Target, the XisI protein from Cyanobacteriota: MRSLSGGDCRMERVEQYRQSIRQILMSHATFESGNSDIESQLVFDTEHDHYQLLKVGWEGLKRVYNCIIHLDIKDGKIWIQRNMTDVDIARELVEIGVPKEHIILGLHPPYKRPYTGYGVA

Starting design, an 88-residue minibinder: MSDKDKKAVLYKLEGVGEVRFSFGMSEDQLEDLLTQIFFFNPLENPLEVVKYLIREVKKELKKEKVKKRRKFLKIMIRILKKIEKELQ

Predicted complex (target, then binder):
């Protein structure tokens, strides 16, 4: 039997982050009724760790094509690249067990990140 | 309007869709959301959208009697006016 090393713990942690991200995005997805021309679409790229929730459709004659939430995993940390909701996604990640140091507010430029209480990369 | 509706204000913004603003948001969260709407989103007429939103929030402020909610709406207007100036 091969003994496991510290690298295997990181692999398990990253897979837990993937599960947490999928759960959070699925919980924020809404399925519009049959009367809606706008739908929620989940786009999960687990090979490169890009996770998006999109709204796609039409509001009357106006095109709706918006990324609502965009999360990445980069170097074992979760990056919040976009949050077009009134929900504190970073706090939700903490509540399900992600350390604050592993949450990067990518929607802020780097110089602001040390003052957020989250990771700096 | 029910007590449940008084936890947030909702606005339909042209080119964005419906956006919810919970009164529990911090000022930093609110500024982040509004910045993403107006600067990180490809709007056809962002100046017209921000002017529309300012008008709608001002209407809500006139009707709102709860001091905490009034403070939130005033902060939102201040941020929106800063954004409006940057868009001009």
């Amino acid at each position: 039997m091969r003994s496991l090393s510290g690298g295997d713990c990181r692999m398990e942690r990253v897979e837990q982050y993937r599960q947490s991200i999928r759960q959070i995005l699925m919980s924020h997805a809404t399925f519009e009724s049959g009367n809606s021309d706008i739908e929620s679409q989940l786009v999960f790229d687990t090979e490169h760790d890009h996770y998006q929730l999109l709204k796609v459709g039409w509001e009357g004659l106006k095109r709706v094509y918006n990324c609502i939430i965009h999360l990445d995993i980069k170097d074992g940390k979760i990056w919040i690249q976009r949050n077009m909701t009134d929900v504190d996604i970073a706090r939700e990640l903490v509540e399900i067990g992600v350390p604050k140091e592993h949450i990067i507010l990518g929607l802020h430029p780097p110089y602001k990140r040390p003052y957020t209480g989250y990771g700096v990369a | 309007m029910s007590d449940k509706d008084k936890k947030a204000v909702l606005y339909k913004l042209e080119g964005v869709g419906e956006v919810r603003f919970s009164f529990g948001m911090s000022e930093d969260q609110l500024e982040d959301l509004l910045t993403q709407i107006f600067f990180f989103n490809p709007l056809e007429n962002p100046l017209e959208v921000v002017k529309y939103l300012i008008r709608e929030v001002k209407k809500e402020l006139k009707k709102e009697k709860v001091k905490k909610r009034r403070k939130f709406l005033k902060i939102m207007i201040r941020i929106l006016k800063k954004i409006e100036k940057e868009l001009q």

The site on the target comprises strand residues Asn66, Arg82 and Asn83, and loop residues Glu59, Lys62, Met84, Thr85, Asp86, Asp88, Leu107 and His108. All structures and binding outcomes here come from computation, not measurement.

Every substitution is in the binder, and each trial is compared with the template, the best design so far.

## Trial 1: F40Y

Q: Binder loop residue Phe40 makes a backbone hydrogen bond to target Arg82. Is F40Y likely to make the binder stickier?

A: No, predicted binding is about the same, and the template stays. Tyr40 keeps the backbone bond, and its added hydroxyl appears to contribute little.

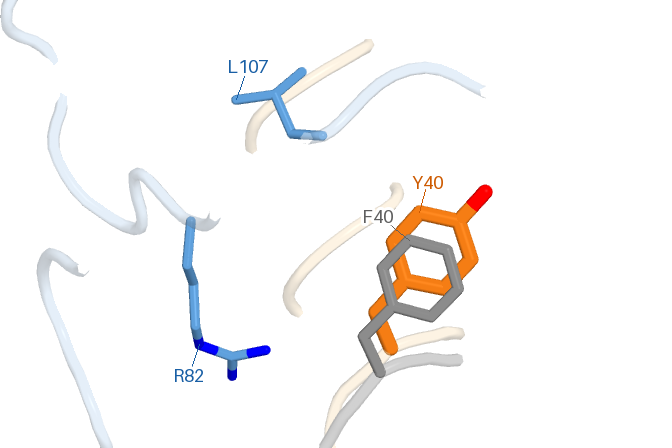
F40Y, with the old side chain gray, the new one orange, and target Arg82 and Leu107 blue. Each close-up shows one of several predicted models, with close polar atoms joined by dashes; a bond that most other predictions lack is treated as absent in the text.

## Trial 2: V16Y+D32S+Q36F

Q: In binder strand 2, Val16 makes a backbone hydrogen bond to target Asn66. In helix 1, Asp32 touches target Leu107 and hydrogen-bonds to His108, while Gln36 bonds to the target's Asn83 backbone and touches Met84. Is V16Y+D32S+Q36F tolerated without loss of affinity?

A: No, predicted affinity falls sharply, and the template stays. The variant cannot be placed reliably on the target. Lost hydrogen bonds or added aromatic bulk may be responsible, but no substitution is isolated.

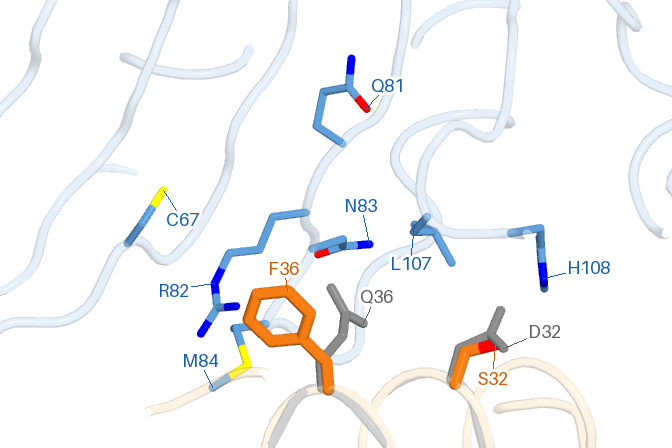
D32S and Q36F overlaid on the template's pose, near target Asn83, Met84, Leu107 and His108.

## Trial 3: E14Y+F21W+F40E

Q: Binder loop residues Glu14 and Phe40 contact target Lys62 and Arg82 respectively, and Phe21 in strand 2 grazes target Asp86. Is binding gained or reduced with E14Y+F21W+F40E?

A: Greatly reduced, by prediction, so the template stays. No dependable bound arrangement emerges, leaving no contacts to show which substitution matters.

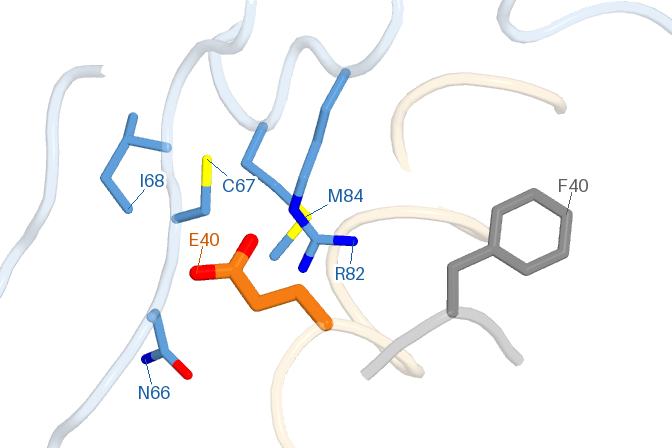
F40E overlaid on the template's pose, near target Asn66, Arg82 and Met84.

## Trial 4: F40H

Q: Binder Phe40 holds target Arg82 through a backbone hydrogen bond. Does F40H leave binding intact?

A: Yes, and predicted binding improves, so F40H enters the template. His40 makes the same bond, so the contacts do not explain the gain. A smaller, more polar ring may suit the surroundings of the charged arginine.

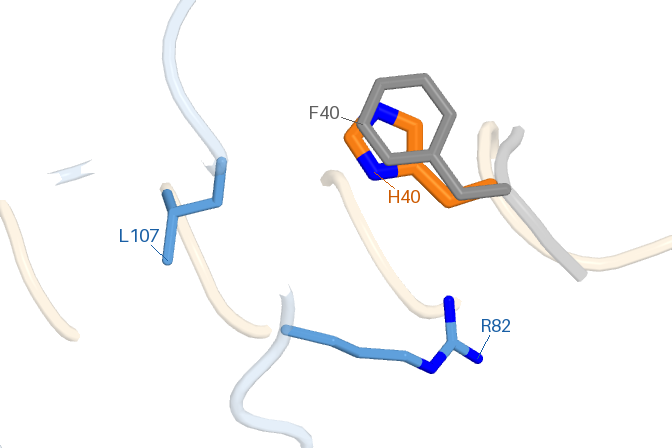
F40H beside target Arg82 and Leu107.

## Trial 5: D5N

Q: Binder loop residue Asp5 has no lasting contact with the target. How does D5N stack up against the template?

A: Roughly level in predicted binding, and it is not kept. Asn5 also makes no stable contact, suggesting that this charge matters little.

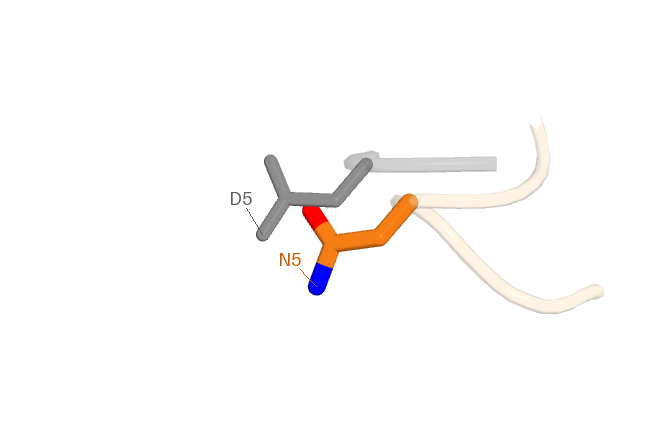
D5N, with no target residue close enough to draw.

## Trial 6: G15S+H40E+N41L

Q: In the binder's loops, Gly15 has no regular partner, while His40 (through the backbone) and Asn41 hydrogen-bond to target Arg82. Does G15S+H40E+N41L leave affinity intact?

A: No, predicted affinity drops, and the template stays. Ser15 brushes target Lys62, Arg63, Val64 and Asn66. Glu40 keeps the backbone bond and adds a salt bridge to target Arg82, while Leu41 trades its hydrogen bond for packing against target Asn66 and Met84. Losing that bond may outweigh the additions, though the effects cannot be separated.

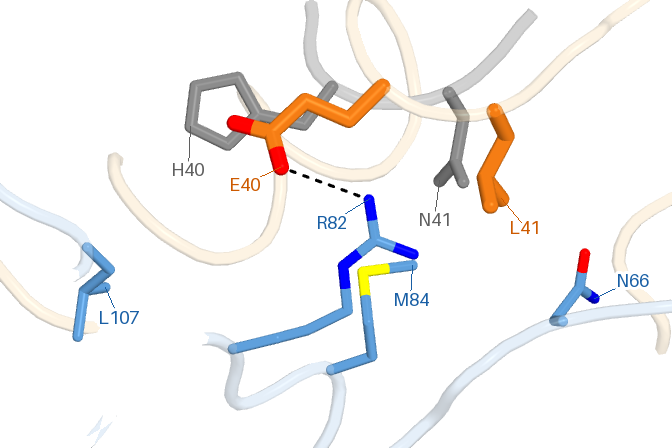
N41L and H40E with target Asn66, Arg82, Met84 and Leu107.

## Trial 7: H40Q

Q: Binder His40 makes the backbone bond to target Arg82. Is H40Q likely to make the binder stickier?

A: No, predicted binding is essentially unchanged, and His40 stays. Gln40 preserves the bond. Elsewhere, binder Gln36 gains packing against target Asn83, and binder Lys12 loses packing against target Glu59. Since glutamine matches histidine while tyrosine only matches phenylalanine, this position may prefer a medium-sized polar side chain.

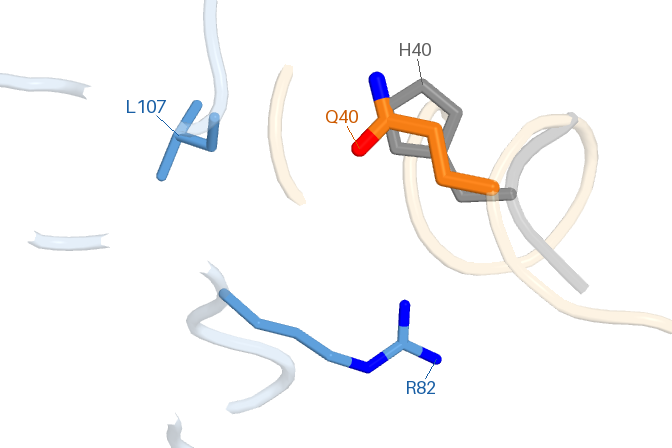
H40Q beside target Arg82 and Leu107.

## Trial 8: D3N+K6R+V49L

Q: Binder loop residues Asp3 and Lys6, and Val49 in helix 2, make no sustained target contact. Is D3N+K6R+V49L tolerated without loss of affinity?

A: Yes, and predicted affinity even improves, so all three join the template. None of the new residues engages the target steadily, so contacts offer no explanation. Altered charge or helix stability might contribute.

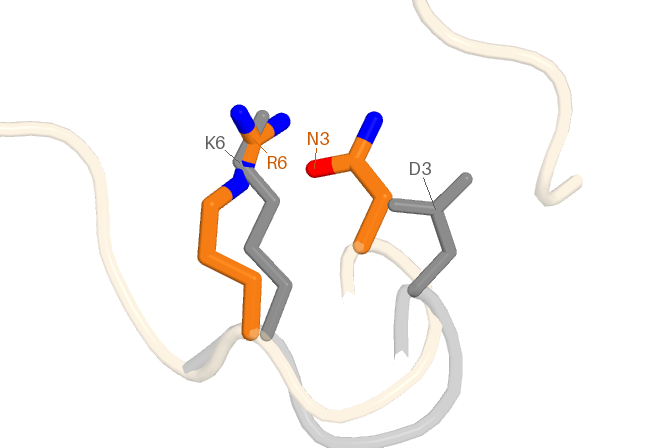
D3N and K6R, with the old binder overlaid on the new pose and no target residue close enough to draw.

## Trial 9: L33N

Q: Leu33 in binder helix 1 rests against target Met84. Is binding gained or reduced with L33N?

A: Reduced, by prediction, and Leu33 stays. Asn33 hydrogen-bonds to the target backbone at Met84 and Thr85. These bonds probably fail to repay the loss of hydrophobic packing and the cost of stripping water from an amide.

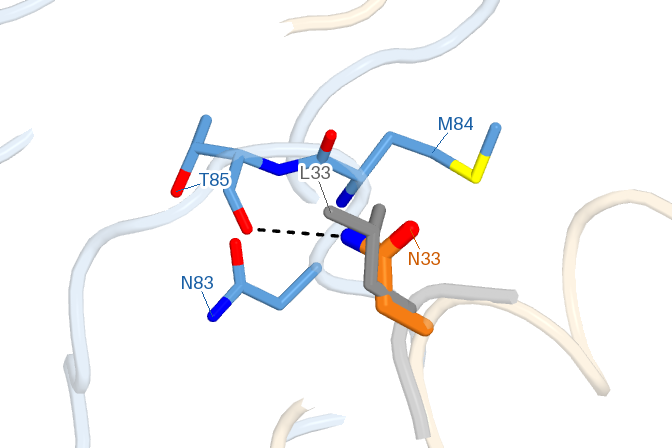
L33N with target Asn83, Met84 and Thr85.

## Trial 10: Q29N

Q: Gln29 in binder helix 1 lies against target Asp88. Does Q29N leave binding intact?

A: Yes, and modelled binding improves, so Q29N is carried forward. Asn29 touches the same aspartate. The shorter amide may fit with less loss of flexibility, but the contacts do not settle this.

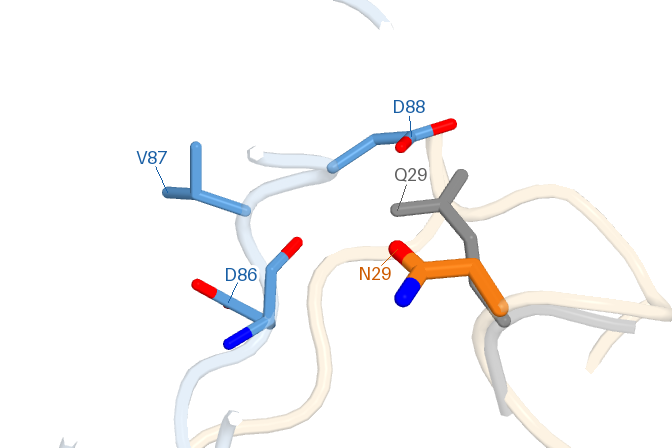
Q29N with target Asp86, Val87 and Asp88.

## Trial 11: S2K+L33Y+H40G

Q: Binder loop residue Ser2 has no stable partner, Leu33 touches target Met84, and His40 bonds to target Arg82. How does S2K+L33Y+H40G compare with the template?

A: Far behind in predicted binding, so it is dropped. Lys2 remains unengaged, Tyr33 spreads across target Met84, Thr85 and Asp86, and Gly40 keeps the backbone bond. However, binder Val16 loses its backbone bond to target Asn66. The bulky tyrosine or flexible glycine may shift the binder.

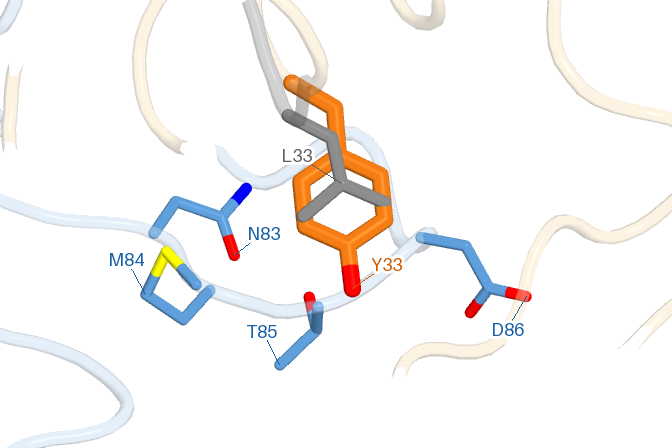
L33Y with target Asn83, Met84, Thr85 and Asp86.

## Trial 12: K12N+E14P+N29Y

Q: Lys12 in binder strand 1 packs and forms a salt bridge with target Glu59. Binder Glu14 skims target Lys62, and binder Asn29 touches target Asp88. Does K12N+E14P+N29Y leave affinity intact?

A: Yes, computed affinity is about the same, and the template stays. Asn12 only brushes target Glu59, and Pro14 makes no lasting contact. Tyr29 hydrogen-bonds to target Asn83 and the backbone of Thr85 and Val87, and lies along Asp86, Val87 and Asp88. Binder His40 also gains contact with target Leu107. These additions may offset the lost salt bridge.

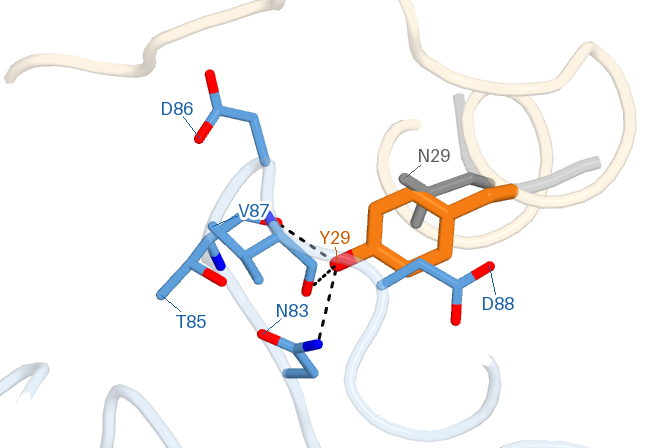
N29Y with target Asn83, Thr85, Asp86, Val87 and Asp88.

## Trial 13: F21N

Q: Phe21 in binder strand 2 makes only glancing contact with target Asp86. Is F21N likely to make the binder stickier?

A: No, it is predicted to be far less sticky, and Phe21 stays. The variant finds no convincing position on the target. So light a contact hardly explains this; the ring may instead support the binder's fold, positioning its neighbours Arg20 and Ser22 against target Asp86.

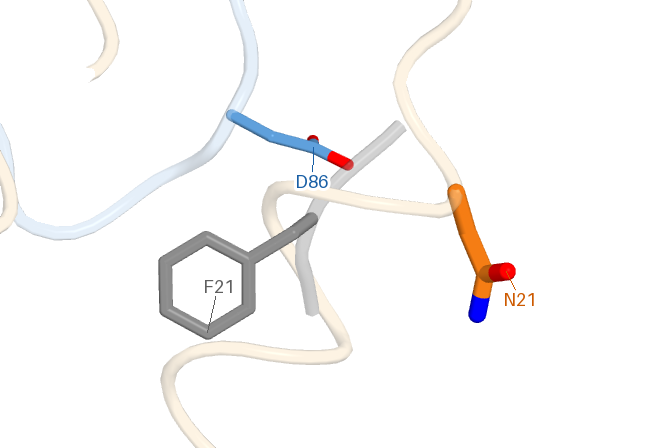
F21N overlaid on the template's pose, near target Asp86.

## Trial 14: M25Y+Q36T+N41F

Q: Binder loop residue Met25 rests on target Asp86, Gln36 touches target Asn83 and bonds to its backbone, and Asn41 bonds to target Arg82. Is M25Y+Q36T+N41F tolerated without loss of affinity?

A: No, predicted affinity falls steeply, and the template stays. The modelled complex is too uncertain to assign contacts. Threonine may be too short for the bond at position 36, and phenylalanine cannot replace an amide's hydrogen bonding, but individual effects are unresolved.

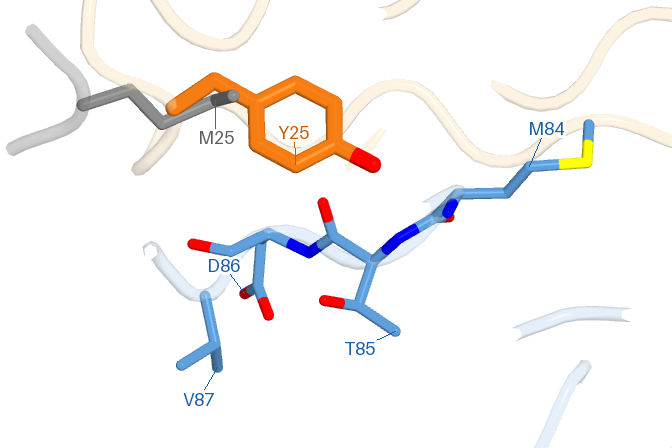
M25Y with target Met84, Thr85, Asp86 and Val87.

## Trial 15: Q36E

Q: Gln36 in binder helix 1 lies against target Asn83 and hydrogen-bonds to its backbone. Is binding gained or reduced with Q36E?

A: Predicted binding is reduced, and Gln36 stays. Glu36 leaves target Asn83 for a salt bridge with Arg82, while binder Leu33 gains contact with target Thr85. Glutamate has glutamine's shape but lacks its hydrogen-bond donor, suggesting that the bond to the backbone is worth more than the charge pair.

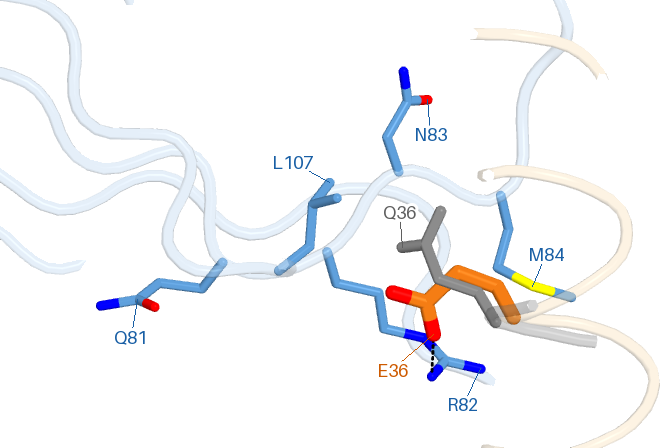
Q36E with target Arg82, Asn83 and Met84.

## Trial 16: I37M

Q: Ile37 in binder helix 1 sits against target Met84. Does I37M leave binding intact?

A: No, it impairs predicted binding, and Ile37 stays. Met37 still touches target Met84, but binder His40 loses its backbone bond to target Arg82. The longer, more flexible side chain may displace the nearby loop.

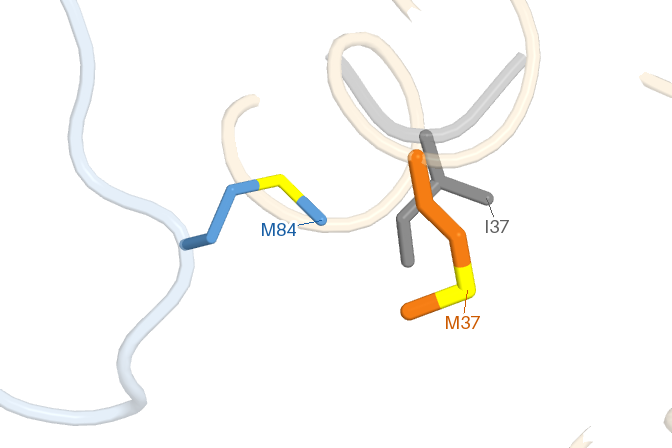
I37M beside target Met84.

## What the target wants

The best design carries D3N+K6R+Q29N+F40H+V49L. It is predicted to bind far better than the start, with a confidently modelled interface.

Final design: MSNKDRKAVLYKLEGVGEVRFSFGMSEDNLEDLLTQIFFHNPLENPLELVKYLIREVKKELKKEKVKKRRKFLKIMIRILKKIEKELQ

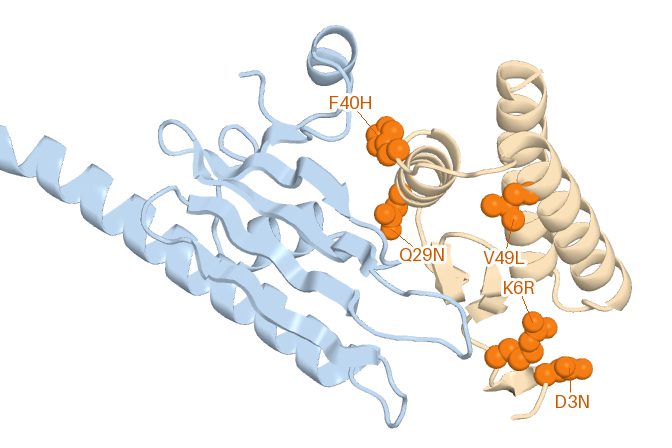
The final complex, with the target pale blue, the binder pale orange, and side chains that differ from the start as orange spheres.

The predictions favor a binder that follows the target from Arg82 to Asp88. In binder helix 1, they favor hydrophobic Leu33 and Ile37 against target Met84, the Gln36 amide at the target's Asn83 backbone, and asparagine over glutamine at position 29. Facing target Arg82, they favor histidine or glutamine at binder position 40, alongside Asn41.

Binder Arg20, Ser22 and Met25 meet target Asp86 with a salt bridge, hydrogen bonds and packing. Binder Lys12 pairs with target Glu59, Val16 makes a backbone bond to target Asn66, and Asp32 meets target Leu107 and His108. None of these binder positions is tested alone.

The predictions disfavor asparagine at binder positions 21 and 33, glutamate at 36 and methionine at 37. They favor preserving the existing packing and backbone hydrogen bonds over trading them for new polar contacts, and they show that residues with little or no target contact can still matter.